Student: The target is a DNA-binding protein from Collinsella, and the binder is a 92-residue minibinder of four helices.
Target sequence: MCTQEHLDELRKAANEGRYSDIPNPLTAPEAAAIARRSRVTIARACQSGQLKASNTGTRWNVNRDSLLAYAGLI
Starting binder sequence: SNEEELREVRRALDDLDGLEGILNGGPLGDVADILIDIARRMGLSSDEARRLARAVENASSERERARIKRELRALINRLRREARRRERALNQ

This is the structural model for those sequences.
């Protein structure tokens, strides 16, 4: 589980256009923080293909650029 | 306040409905982690959700993953029943 400070920094980097500071891939909590959506919403988007992601068998690995486009940041 | 608590309960119900919708195809670790958060926000024990999260991490067979999925569905249903009970009490 990521700390709230880490999640807040990712949101700030995304809003300021500092995309190289954002890891790829993202965990679902990280993706949710950047997009300002619930983790359930992110998981549904991954499952439906609206977000490009891979399933490790245990968790989603969310493609960073797909998430940024989903959030309207790119 | 009762209004704030009711909003939290209704949010939990929405999350539980969405979570059930992804249970069949979604990775069970993310499902279990979300249930931990929901139980904590409701002021309920998160021990069963944590146990299931660990079980997912240790699962090595489809039979075991199918069992864990069944237990996660049961937990979702139990939390939904508790949330609806609280919703009714707060509206009285």
């Amino acid at each position: 589980m990521c700390t709230q400070e880490h999640l807040d920094e990712l949101r700030k980097a995304a809003n300021e256009g500092r995309y190289s500071d954002i890891p790829n891939p993202l965990t679902a909590p990280e993706a949710a923080a950047i997009a300002r959506r619930s983790r359930v919403t992110i998981a549904r988007a991954c499952q439906s293909g609206q977000l490009k992601a891979s399933n490790t068998g245990t968790r989603w690995n969310v493609n960073r650029d797909s998430l940024l486009a989903y959030a309207g940041l790119i | 306040s009762n209004e704030e608590e009711l909003r939290e309960v209704r949010r939990a119900l929405d999350d539980l409905d969405g979570l059930e919708g992804i249970l069949n195809g979604g990775p069970l670790g993310d499902v279990a982690d979300i249930l931990i958060d929901i139980a904590r926000r409701m002021g309920l024990s998160s021990d069963e959700a944590r146990r299931l999260a660990r079980a997912v991490e240790n699962a090595s067979s489809e039979r075991e993953r199918a069992r864990i999925k069944r237990e996660l569905r049961a937990l979702i249903n139990r939390l939904r029943r508790e949330a609806r009970r609280r919703e009714r009490a707060l509206n009285q």
How does the starting design sit?

Tutor: Every structure here, and every gain, loss or tie in binding, is a computational estimate, not a measurement. The binder's helix 1 lies along a target helix: Asp15 packs against the target's Val40, and Ile22 against its Arg44 and Gln47. The following loop places Pro27 on the target's Asn55, Thr58, Arg59 and Trp60. In helix 2, Gly29 and Asp30 bond to the target's Thr58 backbone to backbone, Asp30 and Asp33 pair with its Arg59, Ile34 packs on its Arg39 and Val40, and Asp37 pairs with its Arg39. From helices 3 and 4, Glu57 pairs with the target's Arg59 and Arg65 bonds to the backbone of its Gly57.

Student: The first candidate has four mutations: glycine 18 to serine in helix 1, and leucine 28 to tryptophan, isoleucine 34 to leucine and aspartate 37 to glutamate at helix 2. What happens?

Tutor: It is predicted to bind much worse, so the baseline stays. The model finds no trustworthy placement for this binder, so its new contacts can't be read. Ile34 and Asp37 both had contacts to lose at the target's Arg39, but with four changes at once, none can be singled out.

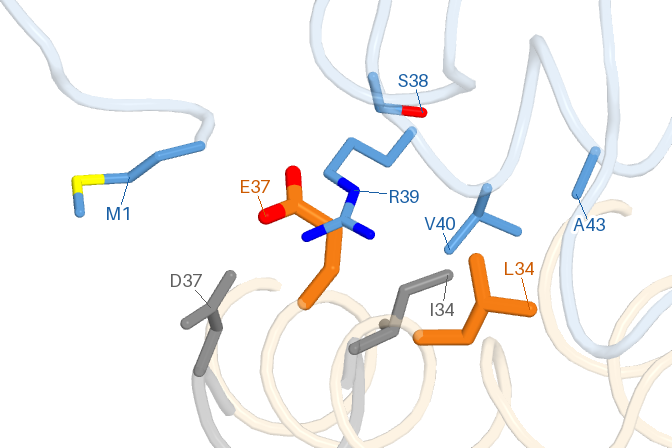
Isoleucine 34 to leucine and aspartate 37 to glutamate (old side chains gray, new orange) near the target's Met1, Ser38, Arg39, Val40 and Ala43 (blue). Here and below, any dashes link polar atoms that lie close in one sampled model; the discussion ignores those that don't recur across predictions.

Student: Next, glycine 29 to serine, alone, at the start of helix 2?

Tutor: Predicted binding is greatly reduced, and the baseline stays. Ser29 keeps the backbone bond to the target's Thr58 and packs on Thr58 and Arg59, but the backbone bond to Arg59 is gone. Perhaps even a small side chain is too much here; the contacts alone don't settle it.

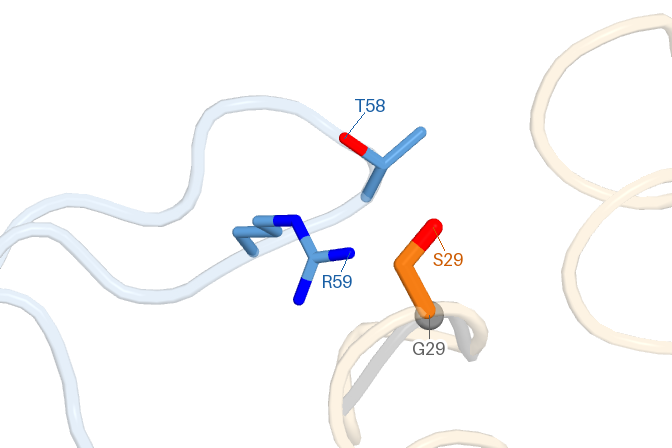
Glycine 29 to serine, beside the target's Thr58 and Arg59.

Student: And isoleucine 22 to alanine, in helix 1?

Tutor: This mutation is predicted to weaken binding, so it is not kept. Ile22 packs on the target's Arg44 and Gln47, while Ala22 only grazes those two and Ala43. The likely reason is size: alanine offers too little greasy surface.

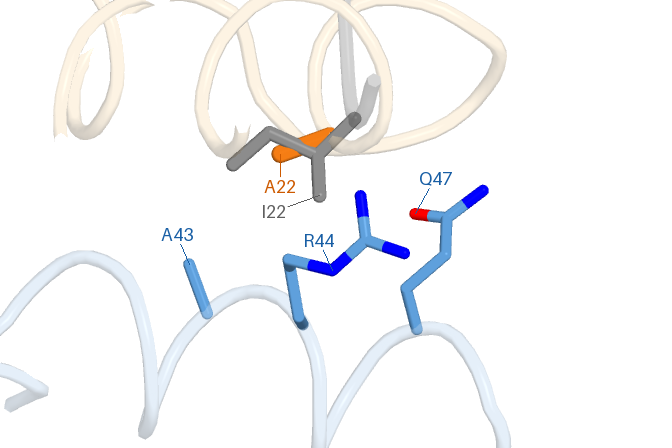
Isoleucine 22 to alanine, beside the target's Ala43, Arg44 and Gln47.

Student: What about aspartate 15 to proline in helix 1 with valine 56 to isoleucine in helix 3?

Tutor: The pair is predicted to be very harmful, and the baseline stands. Pro15 has only a marginal touch on the target's Val40, where Asp15 packed. Residue 56 stays at the edge of the target's Thr58 either way. Bonds from Gly26 to Gln47 and from Arg65 to Gly57 also vanish. Proline generally disturbs a helix, which may be the cause, though the pair was not separated.

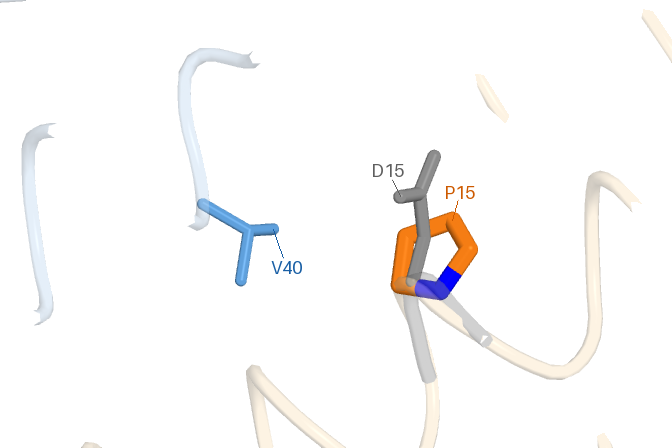
Aspartate 15 to proline, beside the target's Val40.

Student: Now aspartate 37 to histidine, in helix 2?

Tutor: It is predicted to bind better, and becomes the new baseline. The salt bridge to the target's Arg39 disappears and His37 packs on that arginine instead. Arg65 also loses its bond to the backbone of Gly57. On contacts alone this looks like a loss; perhaps the aromatic ring against Arg39 makes up for the missing charge pair.

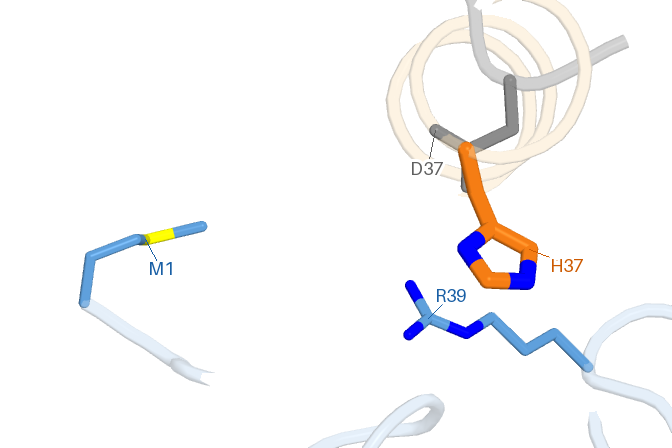
Aspartate 37 to histidine, beside the target's Met1 and Arg39.

Student: On that baseline, glycine 18 to tyrosine in helix 1 plus proline 27 to glutamate in the loop?

Tutor: Predicted binding is reduced by a large margin, so both are dropped. No reliable pose emerges. Pro27 had been packing on the target's Asn55, Thr58, Arg59 and Trp60, and a charged glutamate may suit the surface of Trp60 poorly. Tyr18 could equally be to blame.

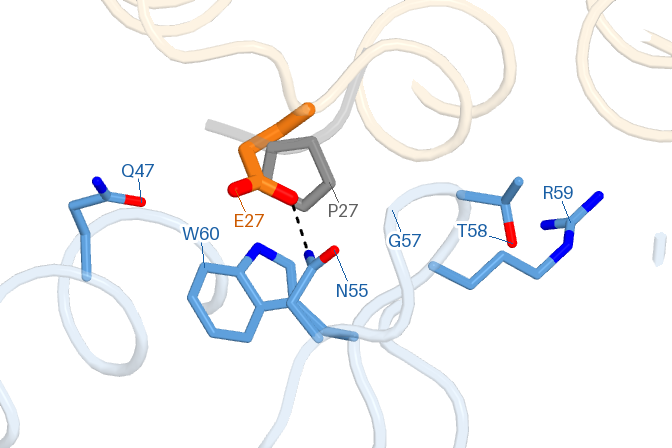
Proline 27 to glutamate, beside the target's Gln47, Asn55, Gly57, Thr58, Arg59 and Trp60.

Student: Aspartate 33 to glutamate, in helix 2, keeps the charge. Does it matter?

Tutor: It does: the mutation is predicted to be harmful, and the baseline stays. Asp33 forms a salt bridge with the target's Arg59, whereas Glu33 holds no lasting contact. Backbone bonds from Asn24 to Gln47 and from Arg65's side chain to Gly57 appear, without rescuing the result. Length seems to count here as well as charge.

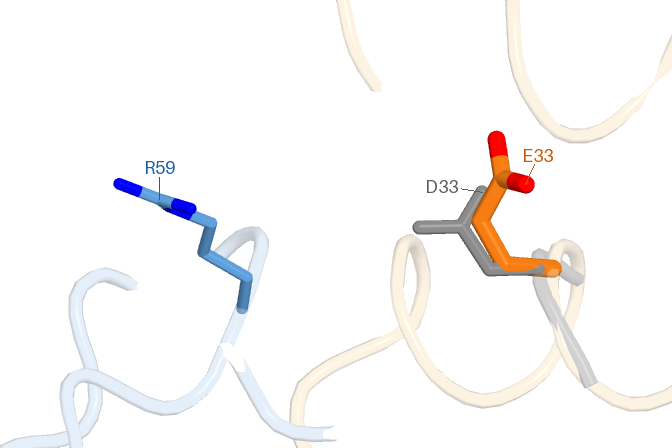
Aspartate 33 to glutamate, beside the target's Arg59.

Student: The next candidate combines glycine 18 to asparagine, leucine 19 to phenylalanine and glycine 25 to threonine in helix 1 with proline 27 to methionine in the loop.

Tutor: It is predicted to bind worse, and is set aside, despite a fuller list of contacts. Asn18 bonds to and packs on the target's Arg44, Phe19 stays on Val40 as Leu19 did, Thr25 packs on Gln47 and Trp60, and Met27 keeps all of Pro27's partners and adds Gly57. Ile22 trades Gln47 for Ala43. These contacts don't explain the drop, and no single mutation can be blamed.

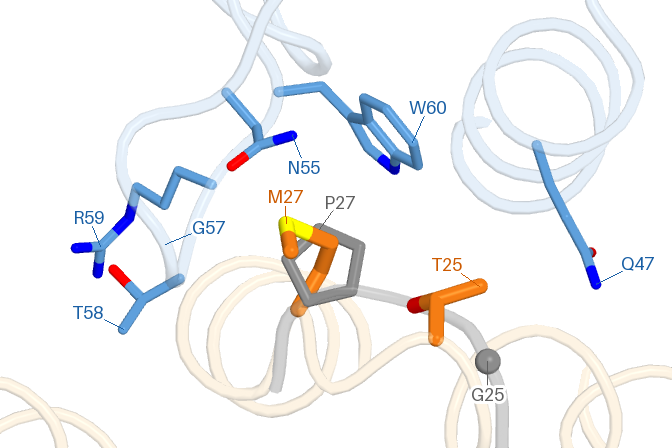
Proline 27 to methionine and glycine 25 to threonine, beside the target's Gln47, Asn55, Gly57, Thr58, Arg59 and Trp60.

Student: Aspartate 30 to leucine, near the start of helix 2?

Tutor: Much weaker binding is predicted, and the baseline stays. Asp30 packs on the target's Arg59, and its side chain bonds to the backbone of Trp60. Leucine has no polar group to replace that bond, a likely reason that the model loses a dependable pose.

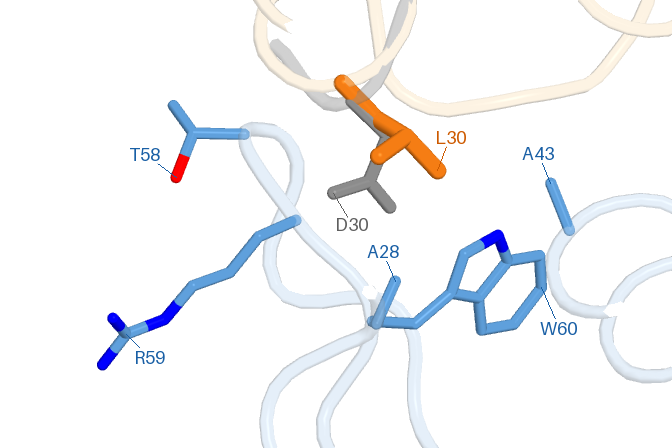
Aspartate 30 to leucine, beside the target's Ala28, Ala43, Thr58, Arg59 and Trp60.

Student: Then aspartate 15 to serine in helix 1 and proline 27 to serine in the loop, together?

Tutor: Together they are predicted to be very harmful, so neither is kept. The complex has no credible placement. Asp15 had packed on the target's Val40 and Pro27 on the patch around Trp60; serine is small and polar, so it may cover that patch poorly. The two effects remain tangled.

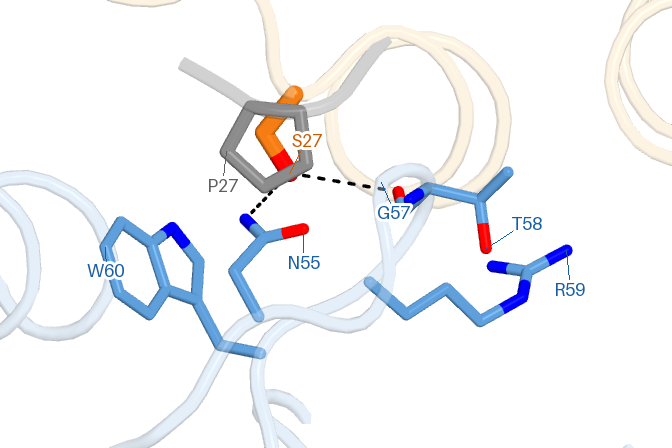
Proline 27 to serine, beside the target's Asn55, Gly57, Thr58, Arg59 and Trp60.

Student: Isoleucine 22 to valine in helix 1, with arginine 40 to glutamate in helix 2?

Tutor: Predicted binding is improved, and this pair joins the baseline. Val22 packs on the target's Ala43 instead of Arg44 and Gln47, and Gly21 gains a backbone bond to Gln47. Residue 40 has no steady target contact before or after. Valine may keep enough greasy bulk where alanine did not, but the share owed to each mutation is unknown.

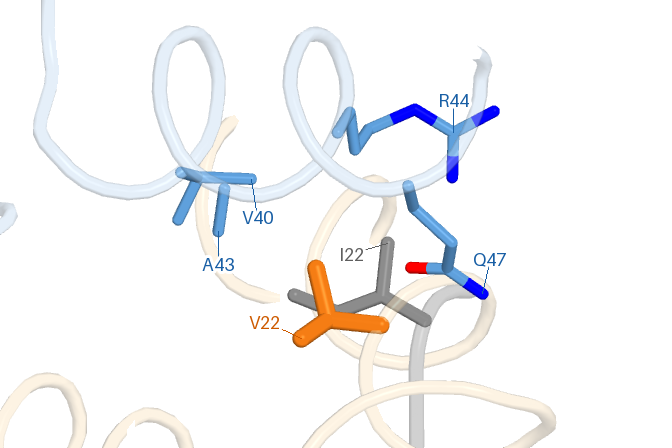
Isoleucine 22 to valine, beside the target's Val40, Ala43, Arg44 and Gln47.

Student: Two helix 4 mutations follow: alanine 66 to glutamine and leucine 72 to methionine.

Tutor: The pair is predicted to weaken binding, so the baseline is unchanged. Neither position touches the target. Elsewhere, Gly29 and Asp30 gain bonds to the target's Arg59, while Val56 stops packing on Thr58. The contacts give no clear reason.

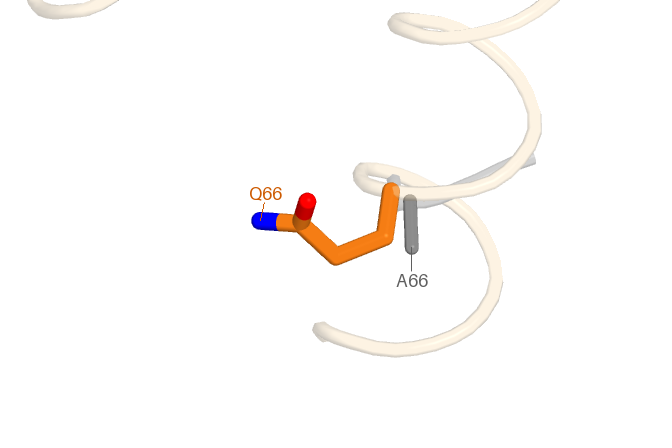
Alanine 66 to glutamine, with no target residue close enough to be drawn.

Student: Glycine 21 to glutamate alone, in helix 1?

Tutor: Predicted binding is unchanged; the mutation looks harmless but isn't adopted. Glu21 forms a salt bridge with the target's Arg44 and keeps the backbone bond to Gln47, and Gly26 gains one to Gln47 too. Opposite charges suit each other, yet the contacts don't say why there is no net gain.

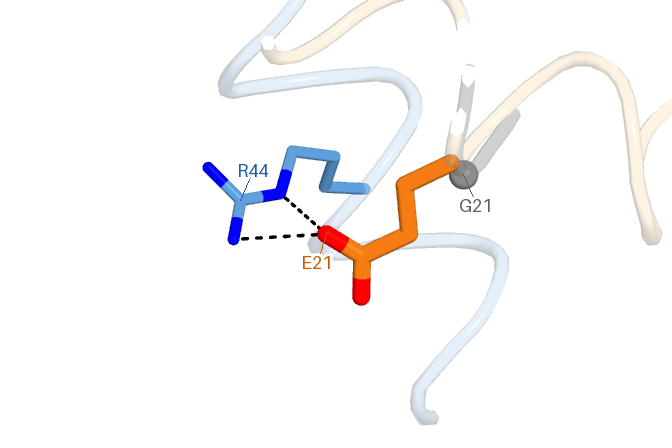
Glycine 21 to glutamate, beside the target's Arg44.

Student: Valine 22 to threonine in helix 1 and aspartate 33 to alanine in helix 2?

Tutor: This candidate is predicted to bind much worse, and the baseline holds. Thr22 still packs on the target's Ala43, and on Arg44 too, but Gly21 loses its bond to Gln47. Ala33 has no charge to pair with Arg59, a plausible cause, though not an isolated one.

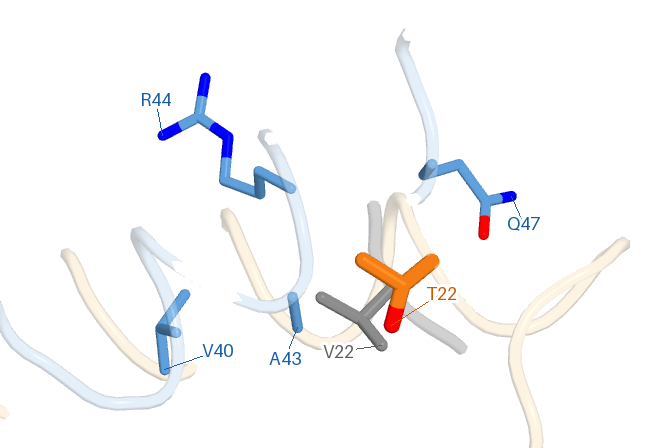
Valine 22 to threonine, beside the target's Val40, Ala43, Arg44 and Gln47.

Student: Glycine 21 to phenylalanine with asparagine 24 to glutamate, both in helix 1?

Tutor: Both are discarded, since predicted binding is reduced. Phe21 packs on the target's Arg44 and Gln47 and keeps the backbone bond to Gln47; residue 24 makes no steady contact either way. The contacts leave the loss unexplained.

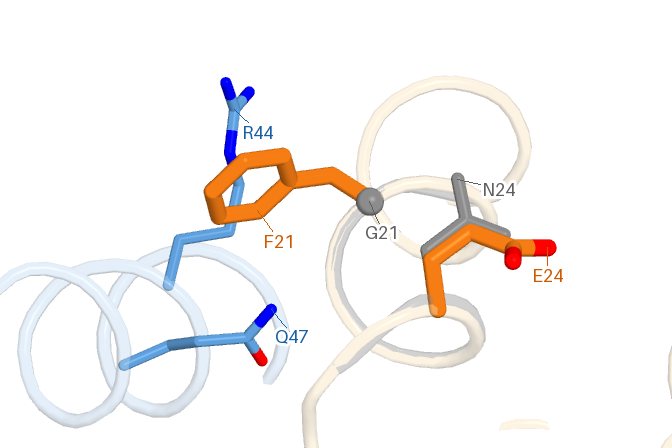
Glycine 21 to phenylalanine and asparagine 24 to glutamate, beside the target's Arg44 and Gln47.

Student: Glycine 29 to aspartate and aspartate 30 to serine, side by side at the start of helix 2?

Tutor: The double mutation is predicted to be very harmful, and the baseline stays. Both residues had backbone bonds to the target's Thr58, and Asp30 also held Arg59 and Trp60. Now no pose can be trusted. Losing the charge at 30 may contribute, but the pair can't be split.

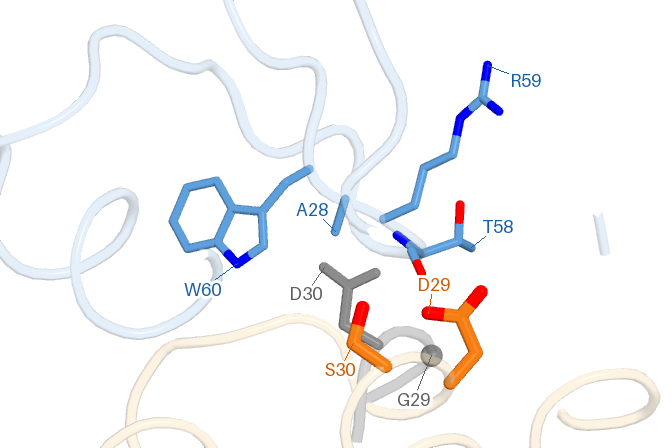
Aspartate 30 to serine and glycine 29 to aspartate, beside the target's Ala28, Thr58, Arg59 and Trp60.

Student: Next, valine 9 to alanine and glycine 21 to glutamate in helix 1, proline 27 to methionine in the loop, and alanine 66 to glutamine in helix 4?

Tutor: The set is predicted to strengthen binding, and it becomes the baseline. Glu21 pairs with and packs on the target's Arg44. Met27 covers Asn55, Thr58, Arg59 and Trp60 as Pro27 did, and adds Gly57. Residues 9 and 66 touch nothing on the target. Methionine's larger greasy side chain may help, but the credit belongs to the set.

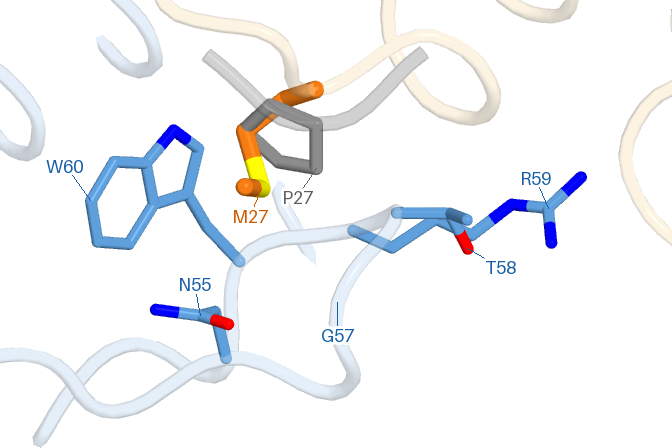
Proline 27 to methionine, beside the target's Asn55, Gly57, Thr58, Arg59 and Trp60.

Student: Which design ends up as the overall best?

Tutor: That one, the end of the series, with much better predicted binding than the start. It carries alanine 9, glutamate 21, valine 22, methionine 27, histidine 37, glutamate 40 and glutamine 66. Asp15 now also bonds to the target's Ser38.
Final binder sequence: SNEEELREARRALDDLDGLEEVLNGGMLGDVADILIHIAERMGLSSDEARRLARAVENASSERERQRIKRELRALINRLRREARRRERALNQ

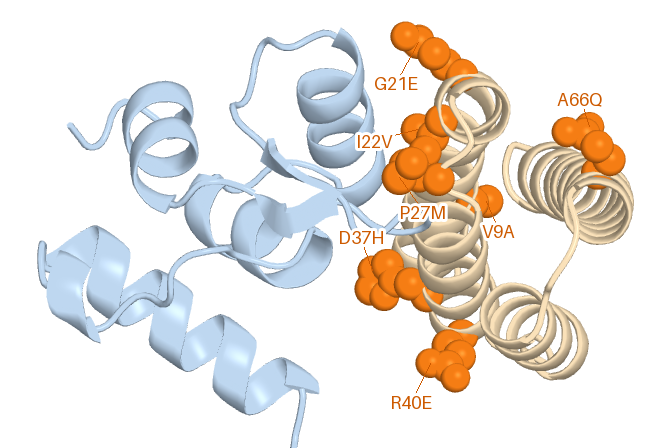
The whole final complex, target pale blue and binder pale orange, with side chains that differ from the start as orange spheres.

Student: What does this target want from a binder?

Tutor: The predictions favor acids matched to its arginines. Keep aspartate at 30 and 33, facing Arg59: leucine at 30 and even glutamate at 33 are harmful alone. Keep glycine at 29, where serine alone is costly. At 22, favor a mid-sized greasy residue, isoleucine or valine; alanine is too small, and threonine fared badly only in company. Histidine at 37 beats aspartate against Arg39.

Other lessons are less certain. Methionine at 27 suits the patch around Trp60 in the best design but also sat in a weaker one, while serine and glutamate there appear only in failed combinations. Glutamate at 21 is harmless alone and pairs with Arg44. Aspartate at 15 is best left, since proline and serine came with large losses, each alongside another mutation. Above all, avoid judging by the number of contacts: some candidates gained contacts and were still predicted to bind worse.